The starting design was a helical minibinder of 71 residues, modelled against a DUF1642 domain-containing protein from Alkalicoccobacillus. It sat with its second and fourth helices against the target's strands and neighbouring loops. All structures and outcomes here came from computation, and none was tested by experiment.

Target sequence: MKAVCIETGDTALLQEQKEYFIFPNGESHVYVSKFDNQGAHFGCYEKDFFQEIVEEDPVRPPEPPELNPDLEHGQVYKAFLVWTSKRGFWSLEGKHYYLKQHDKVSSQVWFYEDPECKKLRGIFQKHYFTDYEPIETIPQKEEQALVEESPPELLPEEDWEQMSLF

Starting binder: QNLYDEIYDIFKKFGLKEEAEQIYYHIKNFVSPKDGIEFLKRLRKAAKKKVDPYDLAQTAFQILKELLNKQ

Co-folded model of the target and the binder:
Amino acid sequence: MKAVCIETGDTALLQEQKEYFIFPNGESHVYVSKFDNQGAHFGCYEKDFFQEIVEEDPVRPPEPPELNPDLEHGQVYKAFLVWTSKRGFWSLEGKHYYLKQHDKVSSQVWFYEDPECKKLRGIFQKHYFTDYEPIETIPQKEEQALVEESPPELLPEEDWEQMSLF
Amino acid sequence: QNLYDEIYDIFKKFGLKEEAEQIYYHIKNFVSPKDGIEFLKRLRKAAKKKVDPYDLAQTAFQILKELLNKQ
């Protein structure tokens, strides 16, 4: 939750009129962070040092019908993200993304922020998007000779026997 | 070794709970246990670089996509 600091309580760690993220800690205190992440908090302060920034809930379109278009594997599509099921994803709605058919799940797509598909952002159901438009991919010449997916040979870092996570 | 809990704890620190759920679903259903451990190893390395949460999410999905393609 975003809030504005209205009182510093004599700490140099807070600045009046600066926005922070606050997280409840009982009825009278909050954890305070510069990021929307409780684990990144820099301290616990009195709740009344802050005034919550009240934002209107966004007006959201309805969930689209579960229509799953047939997409060609490897083809990049531009599409509009209409709706997502989780509140944590709502800020992504109302934007165009670049999609590829998911390799394992026919109802899902990988979605990217760029048409070159270098900024992979996540995985959504196909029906979350509308206005699918195939776009011309930017093929590399050597990919025509190697149709199958091959890992880059630039880093000799493929030790599958390294299972030590303790 | 509870792979889910370790992955979730990393993402939780960055406020990426929903992304963690998506990633775990795919690891559980489509990735071998060995490659699931590889994902965790690479995720820990990325998280130690003190990256912005969205950069961590992008890196995590890139790793997942690579491992899925190996299956």

From binder helix 2, E18 and E19 lay against target F89, with E19 also forming a salt bridge to R121. Binder Q22 hydrogen-bonded to the backbone of target I123, and binder H26 to target H102 and Q108. From helix 4, F61 covered target residues L120 through I123, while L64, K65 and L68 gathered around target W110. Substitutions below are always in the binder, and each variant was built on the best design up to that point, the working design.

K12R with L40I presumably left binding on par with the starting design. Neither position had been in steady contact, and although the pose shifted, the arginine in helix 1 only grazed target N37.

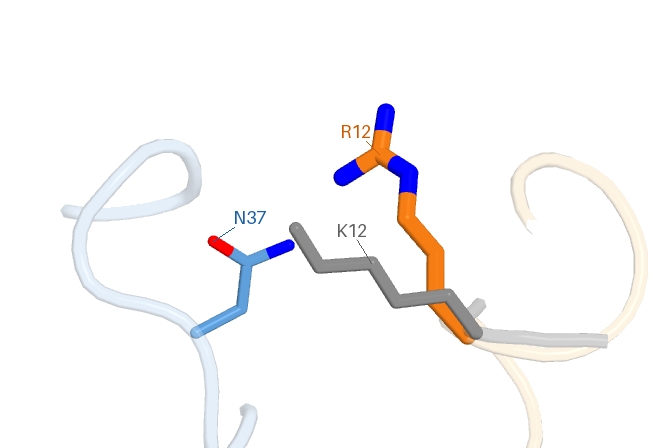
K12R near target N37, with the old side chain in gray, the new one in orange and target residues in blue. Only one of the repeated predictions is pictured each time, with dashes for its possible hydrogen bonds; the text counts only contacts that most of the models share.

The K12W and R44Q variant was predicted to bind about as well as the working design. Neither site engaged the target before or after, so even a large indole at position 12 added no lasting contact.

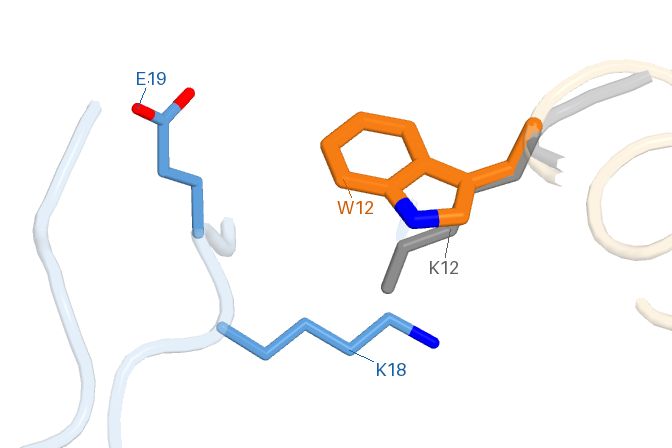
K12W, shown with target K18 and E19.

H26Q with L68I made a better predicted binder and became the working design. The glutamine in helix 2 kept the histidine's hydrogen bonds to target H102 and Q108 and its contact with I123. Near the end of helix 4, leucine had touched only target W110, whereas isoleucine also reached H102 and K104. Binder Q22 settled against I123 as well. Broader packing was a plausible source of the gain, though the two substitutions could not be separated.

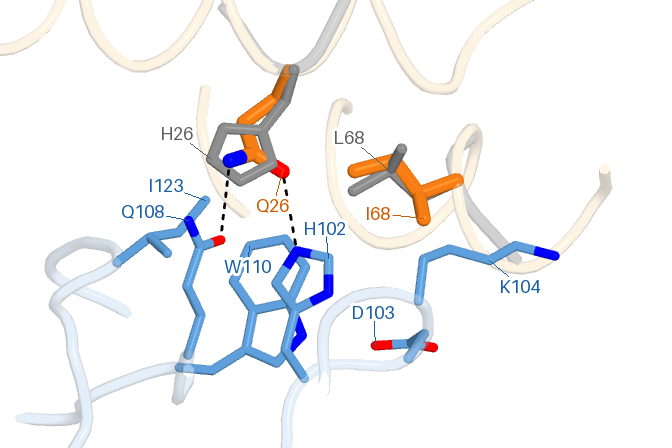
H26Q and L68I among target H102, K104, Q108, W110 and I123.

Together, E19M and E66Q sharply decreased the computed affinity. Methionine still lay on target F89 but had no charge to offer R121. Binder Q66 picked up packing and a backbone hydrogen bond at target L146, which apparently did not make up for the lost salt bridge.

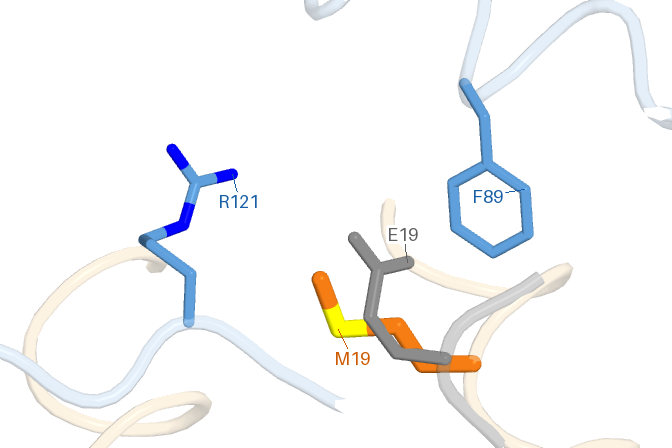
E19M beside target F89 and R121.

On the prediction, Q22M with K65V made binding much weaker, leaving no reliable pose. In the working design, Q22 bonded to the backbone of target I123, and K65 lay along target W110 and L120 while pairing with D103. Methionine lacked the amide for the first job, and valine the length and charge for the second, so either could have been responsible.

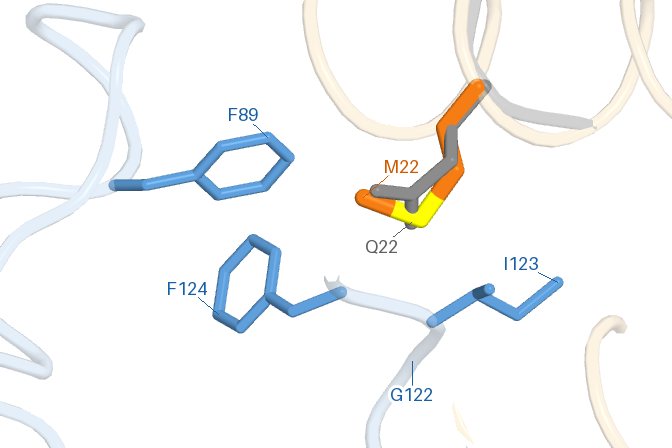
Q22M laid onto the earlier pose, with target F89, G122, I123 and F124.

K17A, E19D, F61H and K65G presumably made the binder far inferior to the working design, and it could not be placed with confidence. Binder K17 had no regular partner, but the other three substitutions shortened the acid facing target R121, put a polar ring on the L120 to I123 stretch, and removed a side chain from W110.

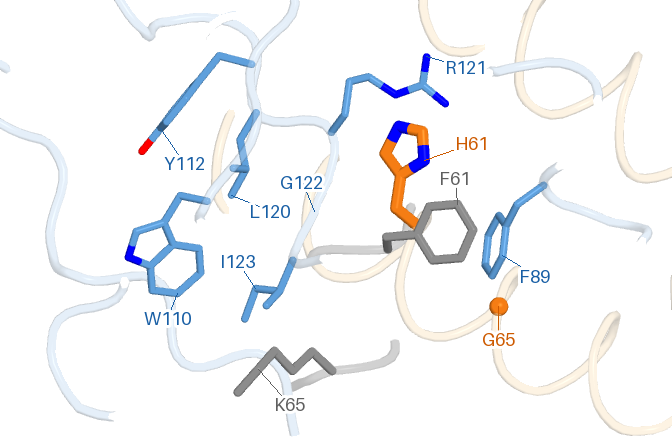
F61H and K65G, with target W110, Y112 and L120 through I123.

The K65G and E66D variant was expected to show weaker binding than the working design. Position 66 made no steady contact as either acid. Glycine at 65 gave up target D103 and L120 and hardly reached W110, and binder I68 came away from target H102. Losing the lysine seemed the likelier cause, perhaps compounded by glycine's poor helix propensity.

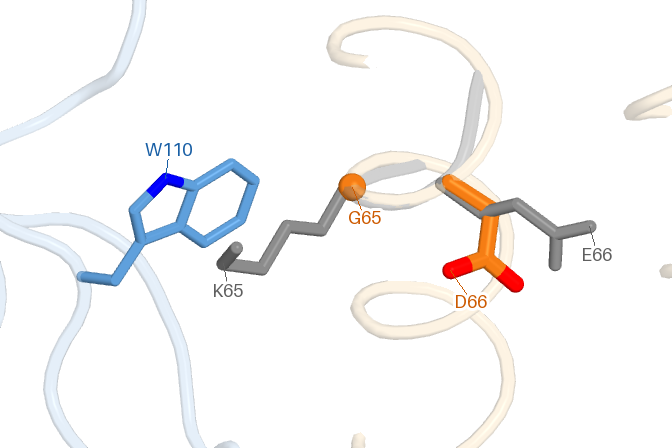
K65G and E66D, shown with target W110.

Relative to the working design, Y4N, D5Q, E19Q and L64W gave a much poorer predicted binder, with no dependable pose. The two helix 1 sites had been off the interface. Glutamine at 19 removed the charge that paired with target R121, and tryptophan at 64 may have been too bulky for the leucine's place against target W110.

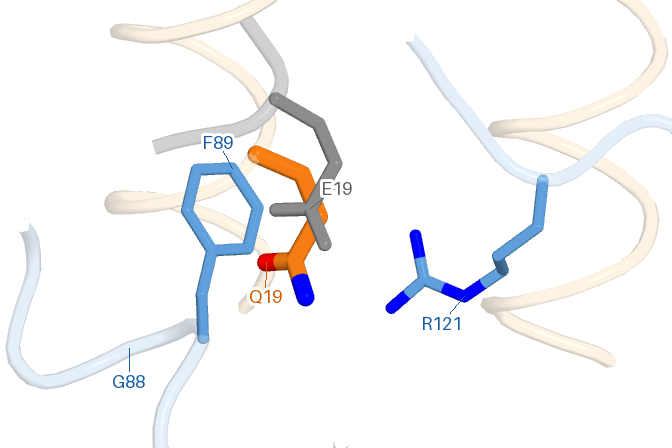
E19Q laid onto the earlier pose, with target G88, F89 and R121.

E18G with R42L left the modelled affinity essentially unchanged, and the working design stayed as it was. The glutamate had touched target K86, G88 and F89 and bonded to the G88 backbone, while glycine only brushed F89. Position 42 stayed clear of the target. The contacts did not explain why so much could be given up without cost.

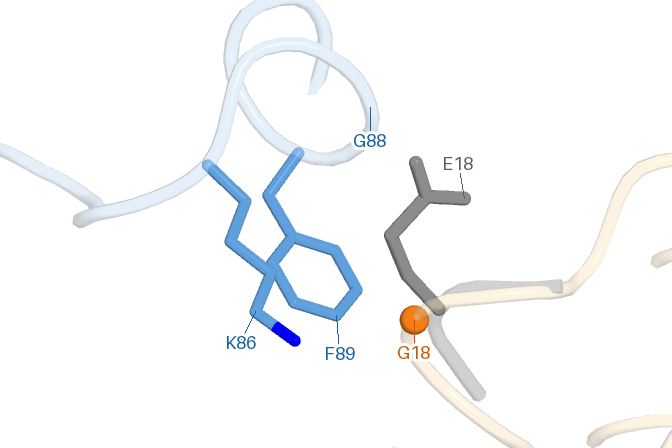
E18G beside target K86, G88 and F89.

E19P with E21R was predicted to make binding much weaker. Proline kept contact with target F89 but lost the R121 salt bridge, and probably strained helix 2, where binder E18 also let go of target G88. At position 21, a glutamate just within reach of target K86 became a like-charged arginine with no steady partner.

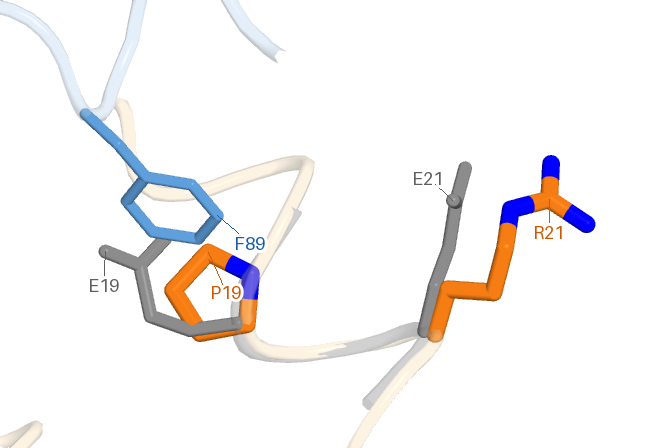
E19P and E21R, shown with target F89.

For binding the target, K65M with I68Q was presumably far inferior to the working design, and no convincing pose emerged. Methionine kept much of the lysine's length but could not pair with target D103, while glutamine put a polar group where isoleucine had fitted against H102, K104 and W110. Two neighbours on the same patch had been disturbed at once.

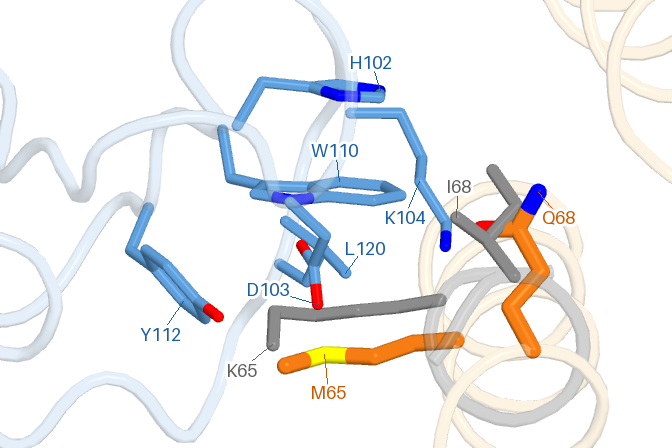
K65M and I68Q laid onto the earlier pose, with target H102, D103, K104, W110 and L120.

The T59D and Q71N variant was predicted to bind on par with the working design and was not kept. Position 59 remained out of contact. The binder's last residue went from grazing target K104 to making a backbone hydrogen bond with it, but a bond at a presumably mobile chain end may have been worth little.

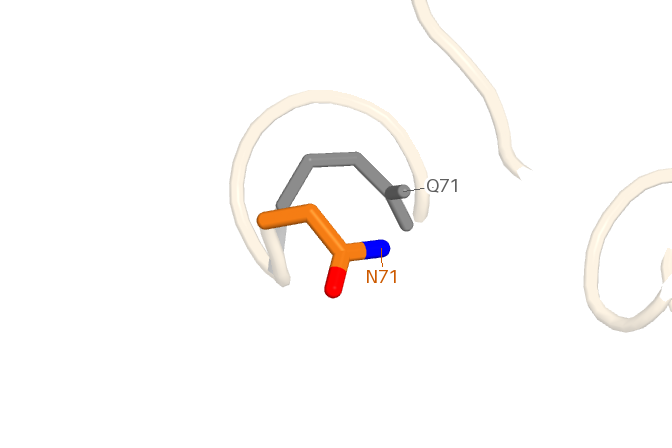
Q71N, with no target residue close enough to be drawn.

E18G with L64M made a poorer binder in the model. Glycine again gave up most of the hold on the target loop around G88. Methionine reached target I123 as well as W110, but binder K65 lost its salt bridge and I68 its contact with target H102. Since E18G had been tolerated alongside R42L, suspicion fell on the methionine, though it was never tried alone.

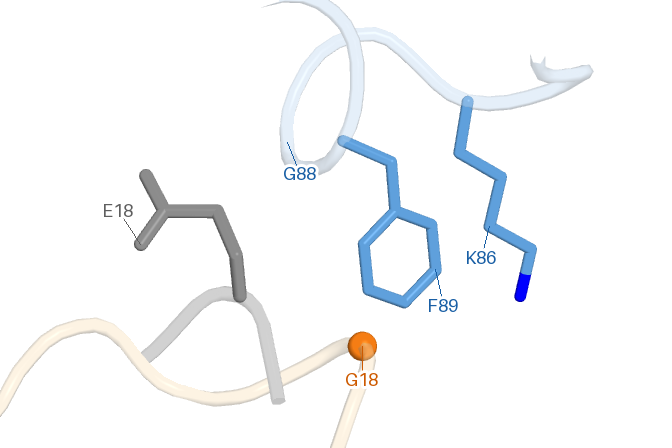
E18G, shown with target K86, G88 and F89.

E18D with N69K increased the predicted affinity, and both were carried forward. The shorter acid still touched target K86 and F89 and bonded to the G88 backbone. Lysine at 69, like the asparagine before it, only skimmed target D103, and binder K65 lost its salt bridge there. An extra positive charge near D103 might have helped, but the contacts offered no clear account of the gain.

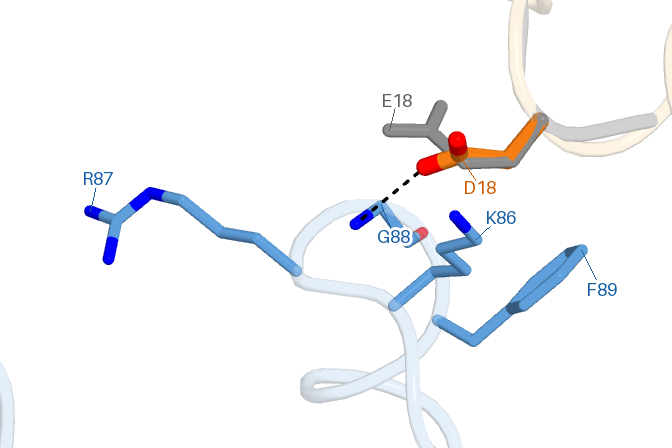
E18D beside target K86, R87, G88 and F89.

F30Y, P33Y, A57R and Q58N together were computed to make binding stronger, and this became the working design. In helix 4, N58 hydrogen-bonded to the backbone at both target K118 and L120, where glutamine had bonded only to K118. The new R57 lay against target R121 despite their like charges, as arginines can when they stack. Binder Y30 kept target V105 but lost K104, and Y33 made no steady contact. Binder K65 also regained its salt bridge, so the credit could not be assigned to any one substitution.

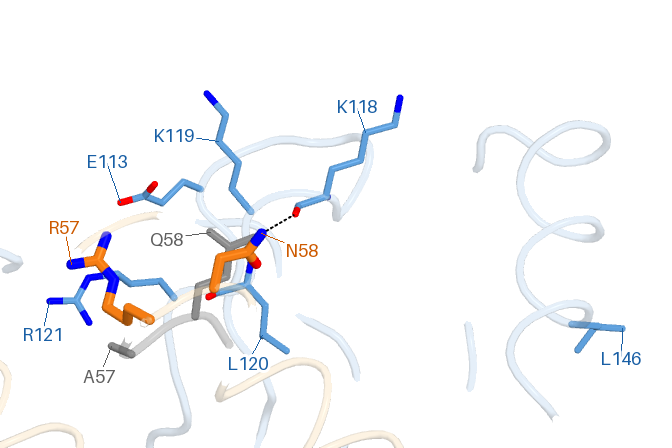
Q58N and A57R, with target E113, K118, K119, L120 and R121.

D18N, Q62A, E66F and I68V presumably made the binder inferior to the working design. Asparagine at 18 added a contact with target G88, and phenylalanine at 66 found no partner. Alanine at 62 nearly lost target L120, and valine at 68 kept W110 but fell short of H102 and K104. With the backbone bonds of binder N58 also gone, the likely problem was a looser seat for helix 4.

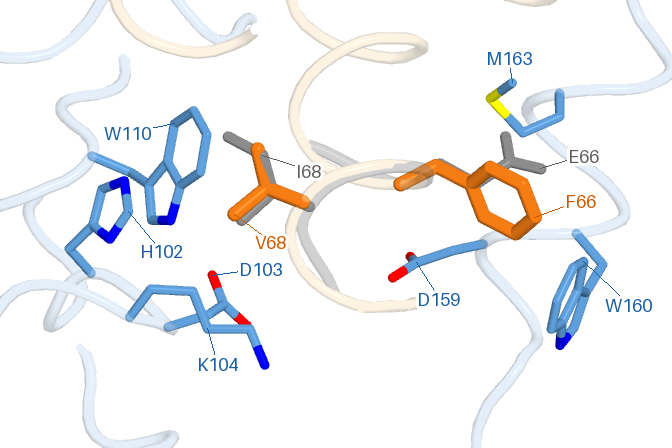
I68V and E66F, with target H102, K104, W110, D159, W160 and M163.

The L3I, F11L, K13R and Q26E variant showed stronger predicted binding and became the working design. None of the three helix 1 sites touched the target steadily. Glutamate at 26 kept the hydrogen bonds to target H102 and Q108 and the packing on I123, and added F166, while binder K69 closed on target D103. A carboxylate should be a good acceptor for those two polar partners, although indirect effects from helix 1 could not be excluded.

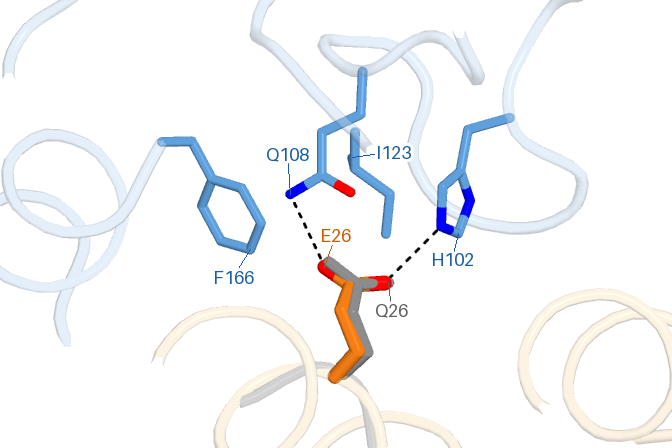
Q26E among target H102, Q108, I123 and F166.

Relative to the working design, F61W with K65I gave a much poorer predicted binder, whose position on the target was uncertain. The larger ring may not have fitted where phenylalanine covered target L120 through I123. Isoleucine, short and uncharged, was also unlikely to span W110, L120 and D103 as the lysine had.

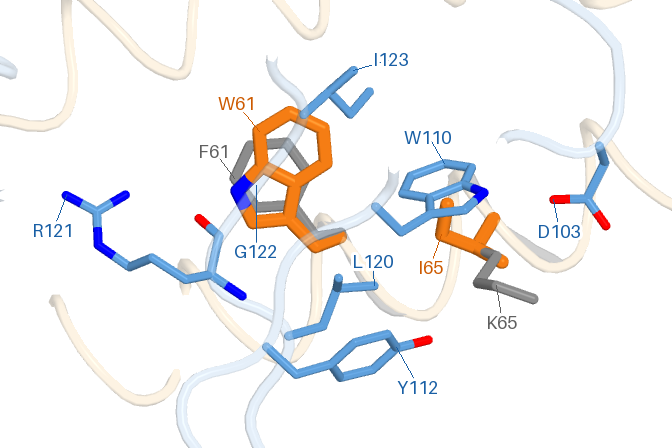
F61W and K65I laid onto the earlier pose, with target D103, W110 and L120 through I123.

E19Y with Q22R greatly decreased the modelled affinity. Tyrosine stayed on target F89 but reduced the R121 salt bridge to a hydrogen bond. Arginine at 22 touched only target I123, forfeiting the glutamine's backbone bonds to I123 and L165 and its packing on F89 and F166. Binder Y25 also lost target Q162 and L165, suggesting that the target's C-terminal end no longer closed against helix 2.

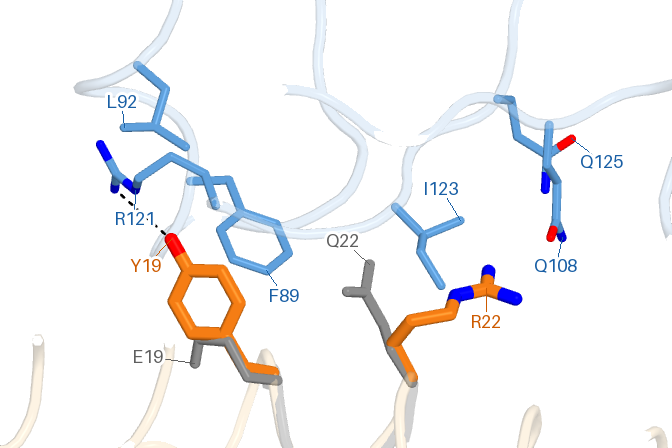
Q22R and E19Y, with target F89, Q108, R121 and I123.

The best design overall was the one that acquired L3I, F11L, K13R and Q26E, on top of L68I, E18D, N69K, F30Y, P33Y, A57R and Q58N. It was predicted to bind far better than the start, with a confidently modelled interface.

Final binder: QNIYDEIYDILKRFGLKDEAEQIYYEIKNYVSYKDGIEFLKRLRKAAKKKVDPYDLRNTAFQILKELIKKQ

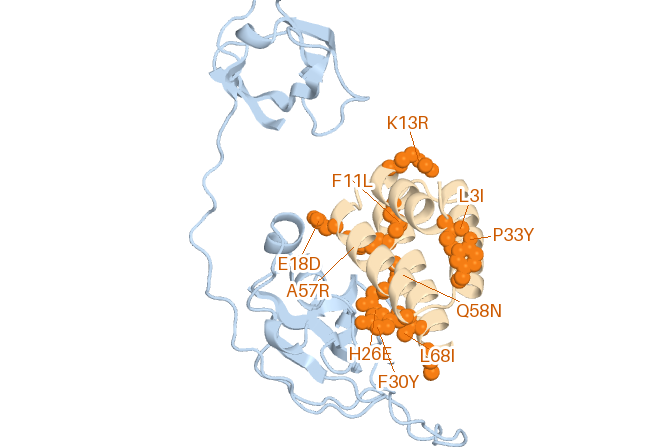
The final complex, with the target in pale blue, the binder in pale orange and side chains that differ from the start as orange spheres.

Because substitutions always came in groups, the preferences at single positions remained inferences. On binder helix 2, the predictions favored a full-length glutamate at 19 to reach target R121, a glutamine at 22 to bond to the I123 backbone, and a hydrogen-bond acceptor at 26, preferably glutamate, for H102 and Q108. Position 18 was more forgiving, though D18 and E21 both ended up paired with target K86. On helix 4, they favored a short amide at 58 for the target backbone, phenylalanine at 61 over target L120 through I123, and leucine, lysine and isoleucine at 64, 65 and 68 around target W110, with the lysine also reaching D103.

Every variant that replaced binder E19, Q22, F61, L64 or K65 was predicted to bind worse, as were those that shortened I68 or made it polar. The predictions therefore favored leaving those side chains intact, and avoiding extra bulk at 61 and 64 or proline and glycine at the central helical contacts.